A binder for this site had to reconcile two kinds of chemistry. The target, a four-helix bundle protein from Polycyclovorans algicola, offered a helical face where leucines and valines lay beside arginines, glutamates and tyrosines. Covering the greasy side chains risked shutting their polar neighbors away from water without a partner. All structures and outcomes here came from computer prediction, with nothing measured at the bench.

Target sequence: MSTPLALPLAVDACRELIVWMVNELYQFPRSQRYTLGTRIETLLLEVLERLLLSTCARPSEQARHLEPANAKLDLLRHLWRVALEVKAVAPKTHSHAAERLLDIAKQVGGWRRARGAP

Starting minibinder, 74 residues: DDDDEDDEDEDDEERRRRRLDLLRRRLVSILQKVYKVYKENYNSGDDGGDDSSSRQFIFMRIYNNFFSIFLELL

This is the structural model for those sequences.
């Protein structure tokens, strides 16, 4: 049976990415730092919030948090691509976080499917 | 424009401080929302079939998660 010692993998991955992303967004060029960068940070925090709310929700009610989390992750991955396109982030740095975002999205998807999402 | 070390004069340190303060406030707000949902779903006996010991571990894990974020951002 699952141990009570660990949060869902998506939560831990999201937490770790937030810490990493805050440092990276601070390094954005000033023209994107307080616009695109702030939007990316806000979305990532909103994903964390939804994942934590899902963790505390009854299993039958988890999808109502996981669906918005998935939608916010989709938008976040799009904005992260925009950050590469406007050269706010270097290609290697972009690929690193893009992989971590995809991993979080896959974990959220699996969580949603376990709760009966299509 | 690469005019220099701070396009922002000395306001860069204050902007960084405000950004971190805003982030901390958002994290506290998130924790408060999560605690309210936790309390309503488990404290009232309206559980999803879990024991009460699982309730304690869930919120303590969340609290530790946020504390770690706060420490990492200092």
């Amino acid at each position: 049976m699952s141990t009570p010692l660990a949060l869902p993998l998506a939560v831990d991955a999201c937490r770790e990415l937030i810490v990493w992303m805050v440092n990276e967004l601070y390094q954005f060029p000033r023209s994107q730092r307080y616009t695109l960068g702030t939007r990316i940070e806000t979305l990532l925090l909103e994903v964390l919030e939804r994942l934590l709310l899902s963790t505390c929700a009854r299993p039958s009610e988890q999808a109502r948090h996981l669906e918005p989390a998935n939608a916010k992750l989709d938008l976040l991955r799009h904005l992260w691509r925009v950050a590469l396109e406007v050269k706010a982030v270097a290609p290697k740095t972009h690929s690193h976080a893009a992989e971590r975002l995809l991993d979080i999205a896959k974990q959220v998807g699996g969580w949603r499917r376990a709760r009966g999402a299509p | 424009d690469d005019d220099d070390e701070d396009d922002e004069d000395e306001d860069d340190e204050e902007r960084r401080r405000r950004r971190l303060d805003l982030l901390r406030r958002r994290l506290v707000s998130i924790l408060q929302k999560v605690y309210k949902v936790y309390k309503e779903n488990y404290n009232s006996g309206d559980d999803g079939g879990d024991d009460s010991s699982s309730r304690q571990f869930i919120f303590m894990r969340i609290y530790n998660n946020f504390f770690s974020i706060f420490l990492e951002l200092l």

The binder laid two helices across this face. Each design added substitutions to the parent, meaning the best design so far, and was judged against it.

## Design 1: positions 23, 48 and 58

The first design changed L to M at position 23, G to S at 48 and I to Y at 58, and predicted affinity fell. Y58 reached the target's L5, L7 and T55, which isoleucine had at most grazed. But M23, in the first helix, traded the target's V22 for E41, and the binder's R19 lost its hydrogen bond to T38. Loop position 48 stayed clear of the target. The gains at one end may not have covered the losses at the other.

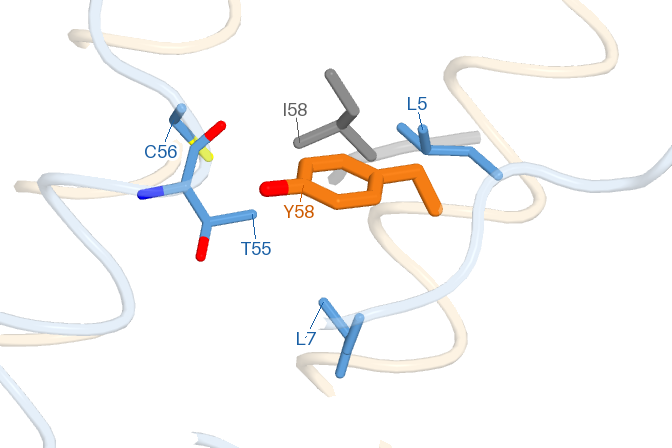
I to Y at position 58 near target L5, L7, T55 and C56, with the old side chain gray, the new one orange and target residues blue. Here and below, any dashes link polar atoms that lie close in one sampled model; the text counts only contacts that most of the models share.

## Design 2: positions 30, 47, 48 and 72

Changing I to Y at position 30, D to P at 47, G to D at 48 and E to W at 72 was predicted to be strongly deleterious. No reliable binding arrangement emerged. In the parent, I30 had rested on the target's L45 and E49, and E72 on its V19. Large rings might have crowded either spot, though the loop substitutions could also have altered the backbone.

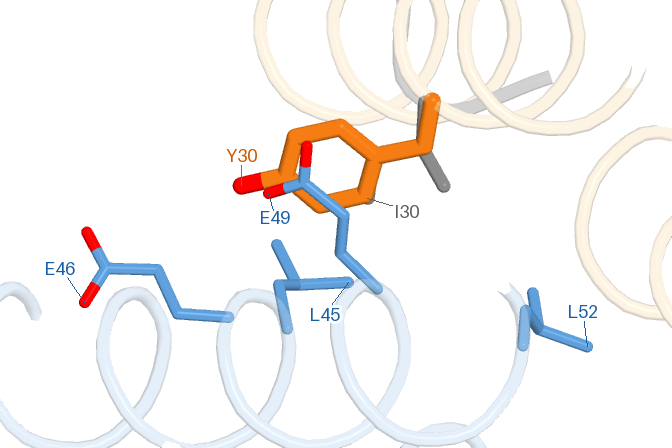
I to Y at position 30, with target L45, E46, E49 and L52.

## Design 3: positions 7, 19, 33 and 41

With D to K at position 7, R to F at 19, K to W at 33 and N to I at 41, predicted binding was far weaker. The complex could not be modelled with confidence. Each original side chain had a polar partner on the target: D7 paired with R30, R19 with E41 and T38, K33 with E49, and N41 with the backbone of C56. None of the replacements could supply the same chemistry.

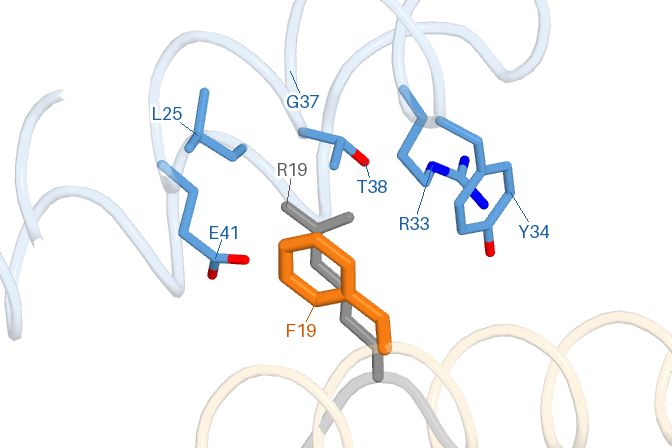
R to F at position 19, laid onto the parent's pose, near target L25, Y34, T38 and E41.

## Design 4: positions 33, 37 and 73

K to A at position 33, V to I at 37 and L to I at 73 were together computed to be highly unfavorable. The binder's placement became uncertain. V37 had touched the target's L53, and L73 its V22, and both stayed hydrophobic. Alanine, however, could not keep the salt bridge to the target's E49, making it a plausible but unproven cause.

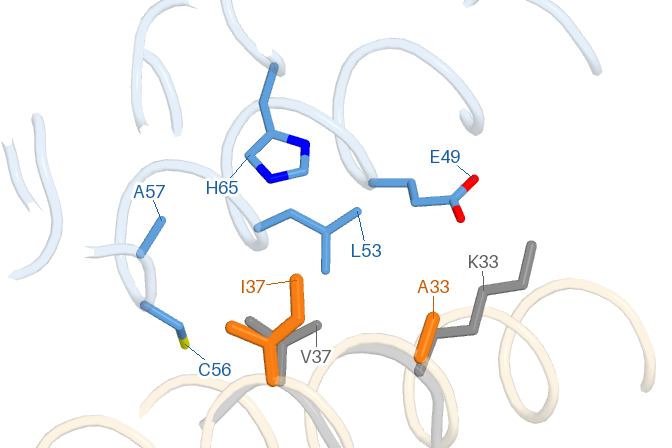
V to I at position 37 and K to A at 33, with target E49, L53, C56 and A57.

## Design 5: positions 6, 12, 65 and 66

Predicted affinity rose with D to E at positions 6 and 12, N to F at 65 and F to L at 66. In the second helix, N65 had touched the target's L7 and R15. F65 kept these and added V11, L48 and L52, while the smaller L66 released L48 and held L52. The aromatic ring had in effect moved one position along, where it seemed to cover the hydrophobic patch better. E6 made no lasting contact, and position 12 gave up its salt bridge to the target's R30. All four substitutions were carried into the new parent.

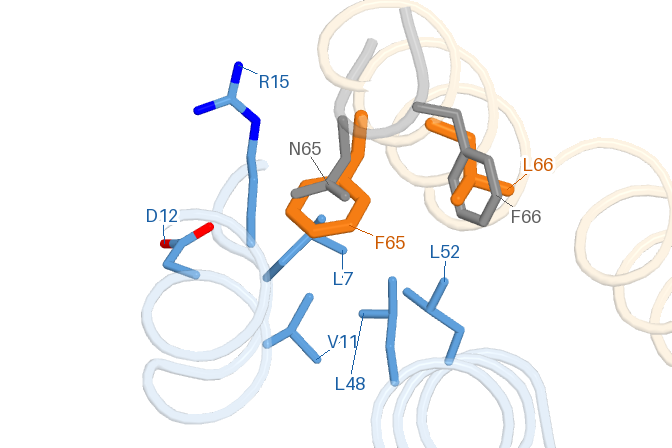
N to F at position 65 and F to L at 66, with target L7, V11, R15, L48 and L52.

## Design 6: positions 26, 61 and 65

Next came R to S at position 26, R to K at 61 and F to H at 65, a combination predicted to be deleterious. K61 preserved arginine's hydrogen bond to the backbone of the target's L5. S26, though, lost a salt bridge to E46 and scarcely reached L45. H65 let go of the target's L48 and L52, suggesting that a smaller, polar ring suited those leucines less well.

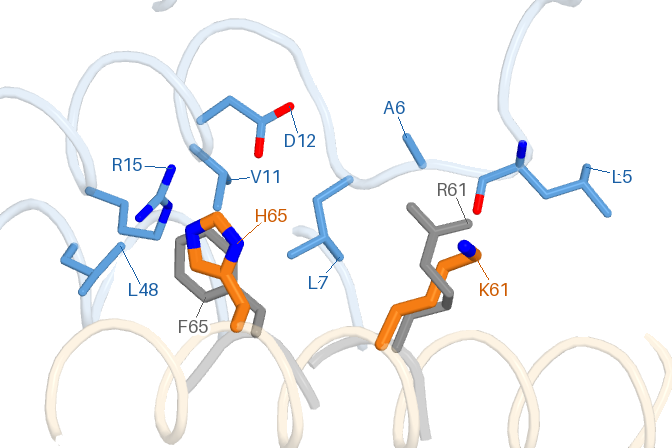
F to H at position 65 and R to K at 61, with target L5, L7, V11, R15 and L48.

## Design 7: positions 16, 30 and 72

R to F at position 16, I to K at 30 and E to D at 72 sent predicted affinity sharply down. No dependable pose remained to inspect. R16 had lain against the target's Y26, I30 against E49, and E72 had paired with the target's R15. Lysine might have been expected to suit E49, but it also brought charge close to leucines, and aspartate may have been too short for its arginine partner.

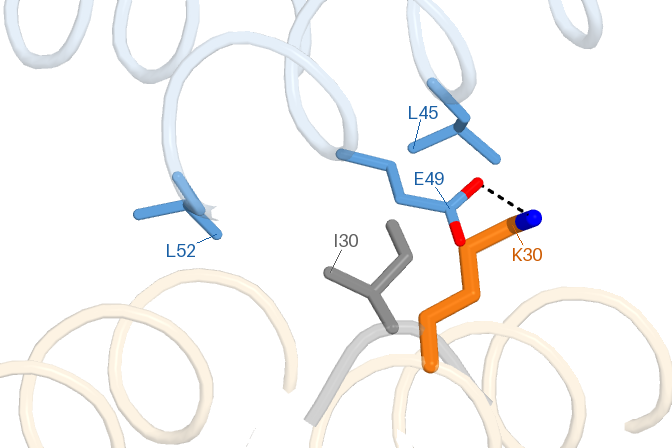
I to K at position 30, with target L45, E49 and L52.

## Design 8: positions 22, 54, 58 and 69

The set L to R at position 22, S to F at 54, I to S at 58 and I to L at 69 was predicted to be neutral. The first three sat at or beyond the interface's edge: R22 only brushed the target's T38, and neither F54 nor S58 found a steady partner. L69 leaned on the target's R15 just as isoleucine had. The parent was retained.

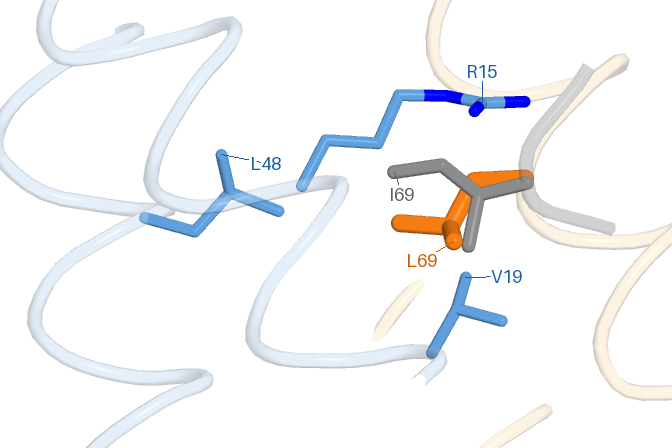
I to L at position 69, with target R15, V19 and L48.

## Design 9: positions 19, 26 and 69

For R to H at position 19, R to L at 26 and I to L at 69, predicted binding was stronger. R19 had contacted the target's V22 and formed a salt bridge with E41. H19 instead nestled against L25, Y34 and T38 and hydrogen-bonded to T38 and E41, so a compact polar ring appeared to suit this mixed pocket. L26 surrendered the salt bridge to the target's E46 but covered T42 as well as L45. L69 still touched the target's R15 and had been part of a neutral design, which pointed tentatively to the other two substitutions. This design became the parent.

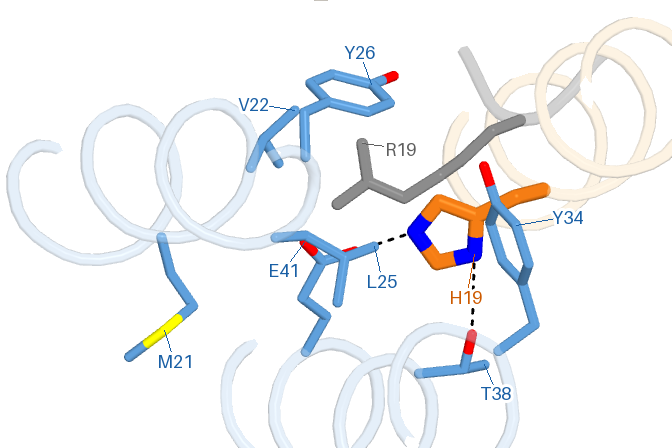
R to H at position 19, with target V22, L25, Y34, T38 and E41.

## Design 10: positions 30, 33 and 58

I to M at position 30, K to W at 33 and I to V at 58 were computed to be very unfavorable. The prediction settled on no trustworthy complex. I58 had touched the target's L5, while I30 and K33 had both met E49. Tryptophan removed the positive charge facing that glutamate, although the accompanying substitutions kept its role uncertain.

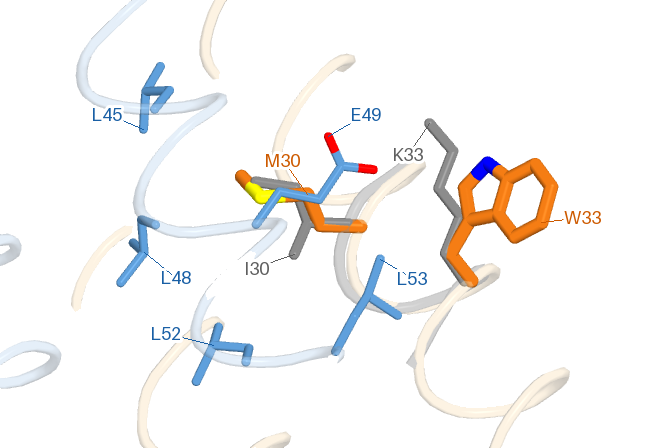
I to M at position 30 and K to W at 33, with target L45, E49, L52 and L53.

## Design 11: positions 15, 20 and 23

Predicted affinity fell after R to M at position 15, L to F at 20 and L to Y at 23. M15 stayed on the target's Y34, and F20 lost leucine's faint contacts. Y23 kept the target's E41 and L45, added V22 and hydrogen-bonded to E41. The cost may have lain elsewhere, since the binder's unchanged E12 lost its hold on the target's R33 and Y34.

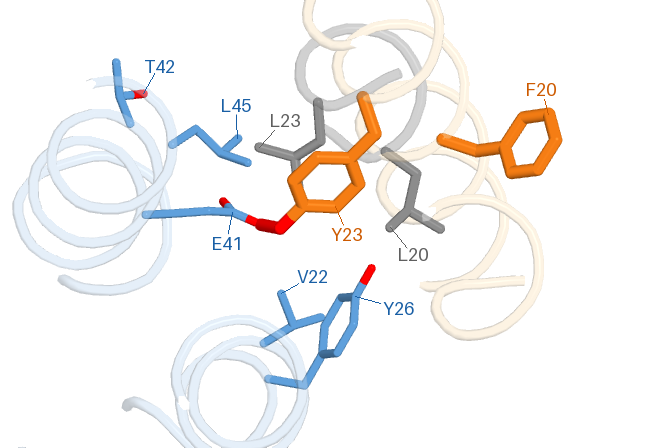
L to Y at position 23 and L to F at 20, with target V22, Y26, E41 and L45.

## Design 12: positions 65, 66 and 68

A design with F to Y at position 65, L to G at 66 and S to T at 68 was predicted to be severely deleterious. Y65 retained the ring's packing and gained hydrogen bonds to the backbone of the target's V11 and R15. But G66 had no side chain to cover L52, and T68 lost serine's hydrogen bonds to the target's R15. Glycine also tends to destabilize helices, so tyrosine was not necessarily at fault.

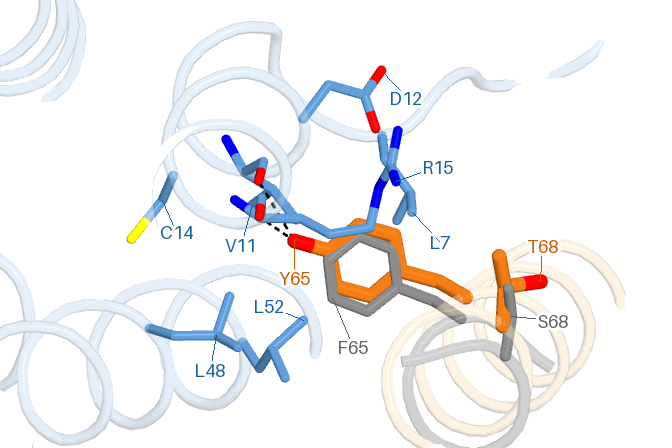
F to Y at position 65 and S to T at 68, with target L7, V11, R15, L48 and L52.

## Design 13: positions 12, 66 and 72

Predicted binding was much weaker with E to L at position 12, L to I at 66 and E to I at 72. All three still touched the target: L12 at R30 and Y34, I66 at L52, and I72 at V19. Gone were the glutamates' salt bridges to the target's R33 and R15, and a hydrogen bond to Y34. Hydrophobic contact apparently could not replace charge pairing at these edges.

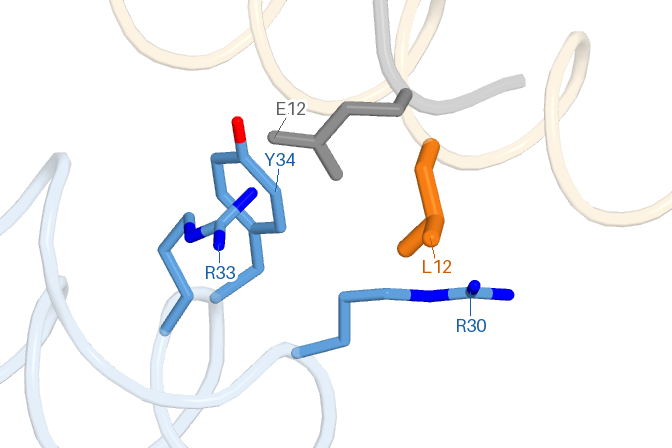
E to L at position 12, with target R30, R33 and Y34.

## Design 14: positions 65, 66, 69 and 73

F to L at position 65, L to R at 66 and 69, and L to E at 73 were computed to be unfavorable. The binder shifted, and L65 held none of phenylalanine's contacts. R66 left the target's L52 to pair with D12, and E73 paired with the target's R15, but R69 put a like charge beside that same arginine. The new salt bridges seemingly did not repay the lost hydrophobic packing.

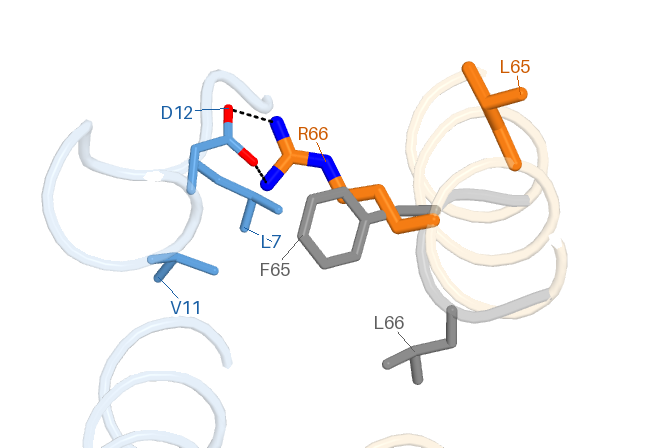
F to L at position 65 and L to R at 66, with the parent laid onto the new pose, near target L7, V11 and D12.

## Design 15: positions 9, 26, 34 and 66

With D to T at position 9, L to F at 26, V to L at 34 and L to M at 66, predicted affinity fell steeply. Position 9 had been marginal, M66 kept the target's L52, and L34 added L53 to valine's L52 and C56. F26 traded the target's T42 for E46, while the binder's H19 lost T38 and L23 lost L45. Bulkier side chains may have displaced the first helix, but the contacts did not fully explain so large a drop.

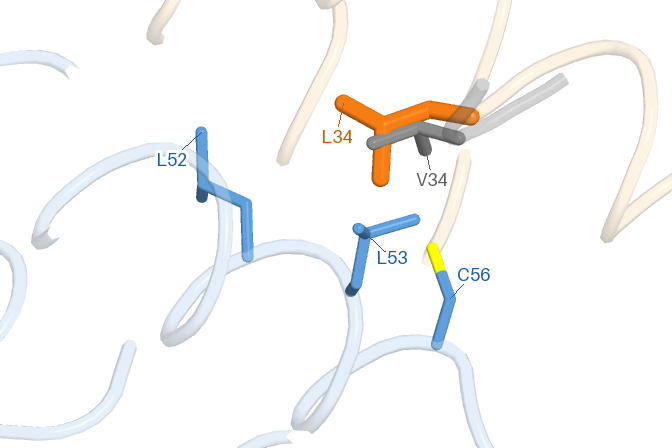
V to L at position 34, with target L52, L53 and C56.

## Design 16: positions 8, 22 and 49

E to W at position 8, L to Y at 22 and G to M at 49 left predicted affinity essentially unchanged. W8 forfeited the salt bridge to the target's R30, whereas Y22 firmed up leucine's glancing contacts, packing against T38 and hydrogen-bonding to T42. The binder's L26 lost T42, and loop residue M49 stayed out of contact. Gains and losses may have cancelled, and the parent stood.

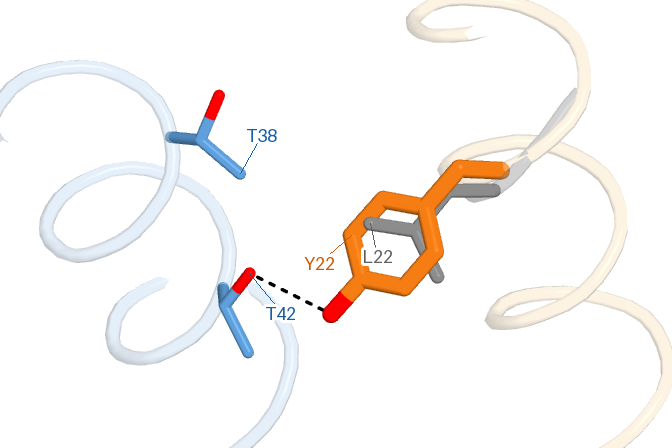
L to Y at position 22, with target T38 and T42.

## What the predictions favored

Design 9 was the best overall, with a confidently modelled interface and predicted binding far stronger than at the start. It combined E6, E12, F65 and L66 from design 5 with H19, L26 and L69.

Final sequence: DDDDEEDEDEDEEERRRRHLDLLRRLLVSILQKVYKVYKENYNSGDDGGDDSSSRQFIFMRIYNFLFSLFLELL

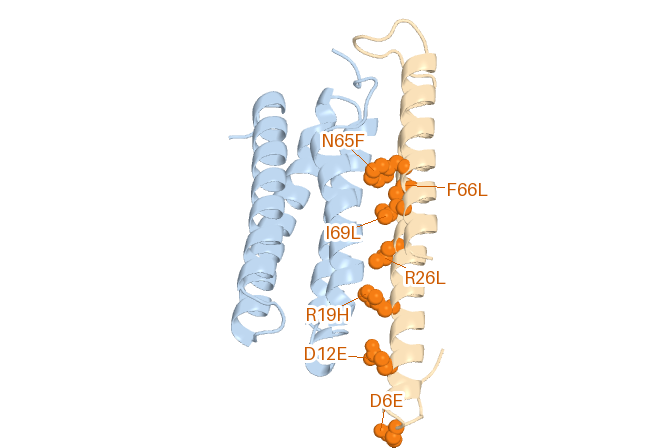
The final complex, with the target pale blue, the binder pale orange and side chains that differ from the start as orange spheres.

Because substitutions always came in groups, each positional preference remained an inference. The predictions favored a hydrophobic center, with phenylalanine at binder position 65 spanning the target's L7, V11, L48 and L52, and leucine at 66 beside it. Along the first helix they favored moderate aliphatic side chains, L23, L26, I30 and V34, over the target's stretch from E41 to C56. A compact ring able to hydrogen-bond, H19, suited the pocket at the target's Y34, T38 and E41.

Around that center, the predictions favored polar partners: binder E12 for the target's R33 and Y34, K33 for E49, and S68 and E72 for the target's R15. They disfavored designs that stripped away these partners, put charges or glycine in the hydrophobic center, or added bulk to the first helix's packed face, even when new contacts appeared in exchange.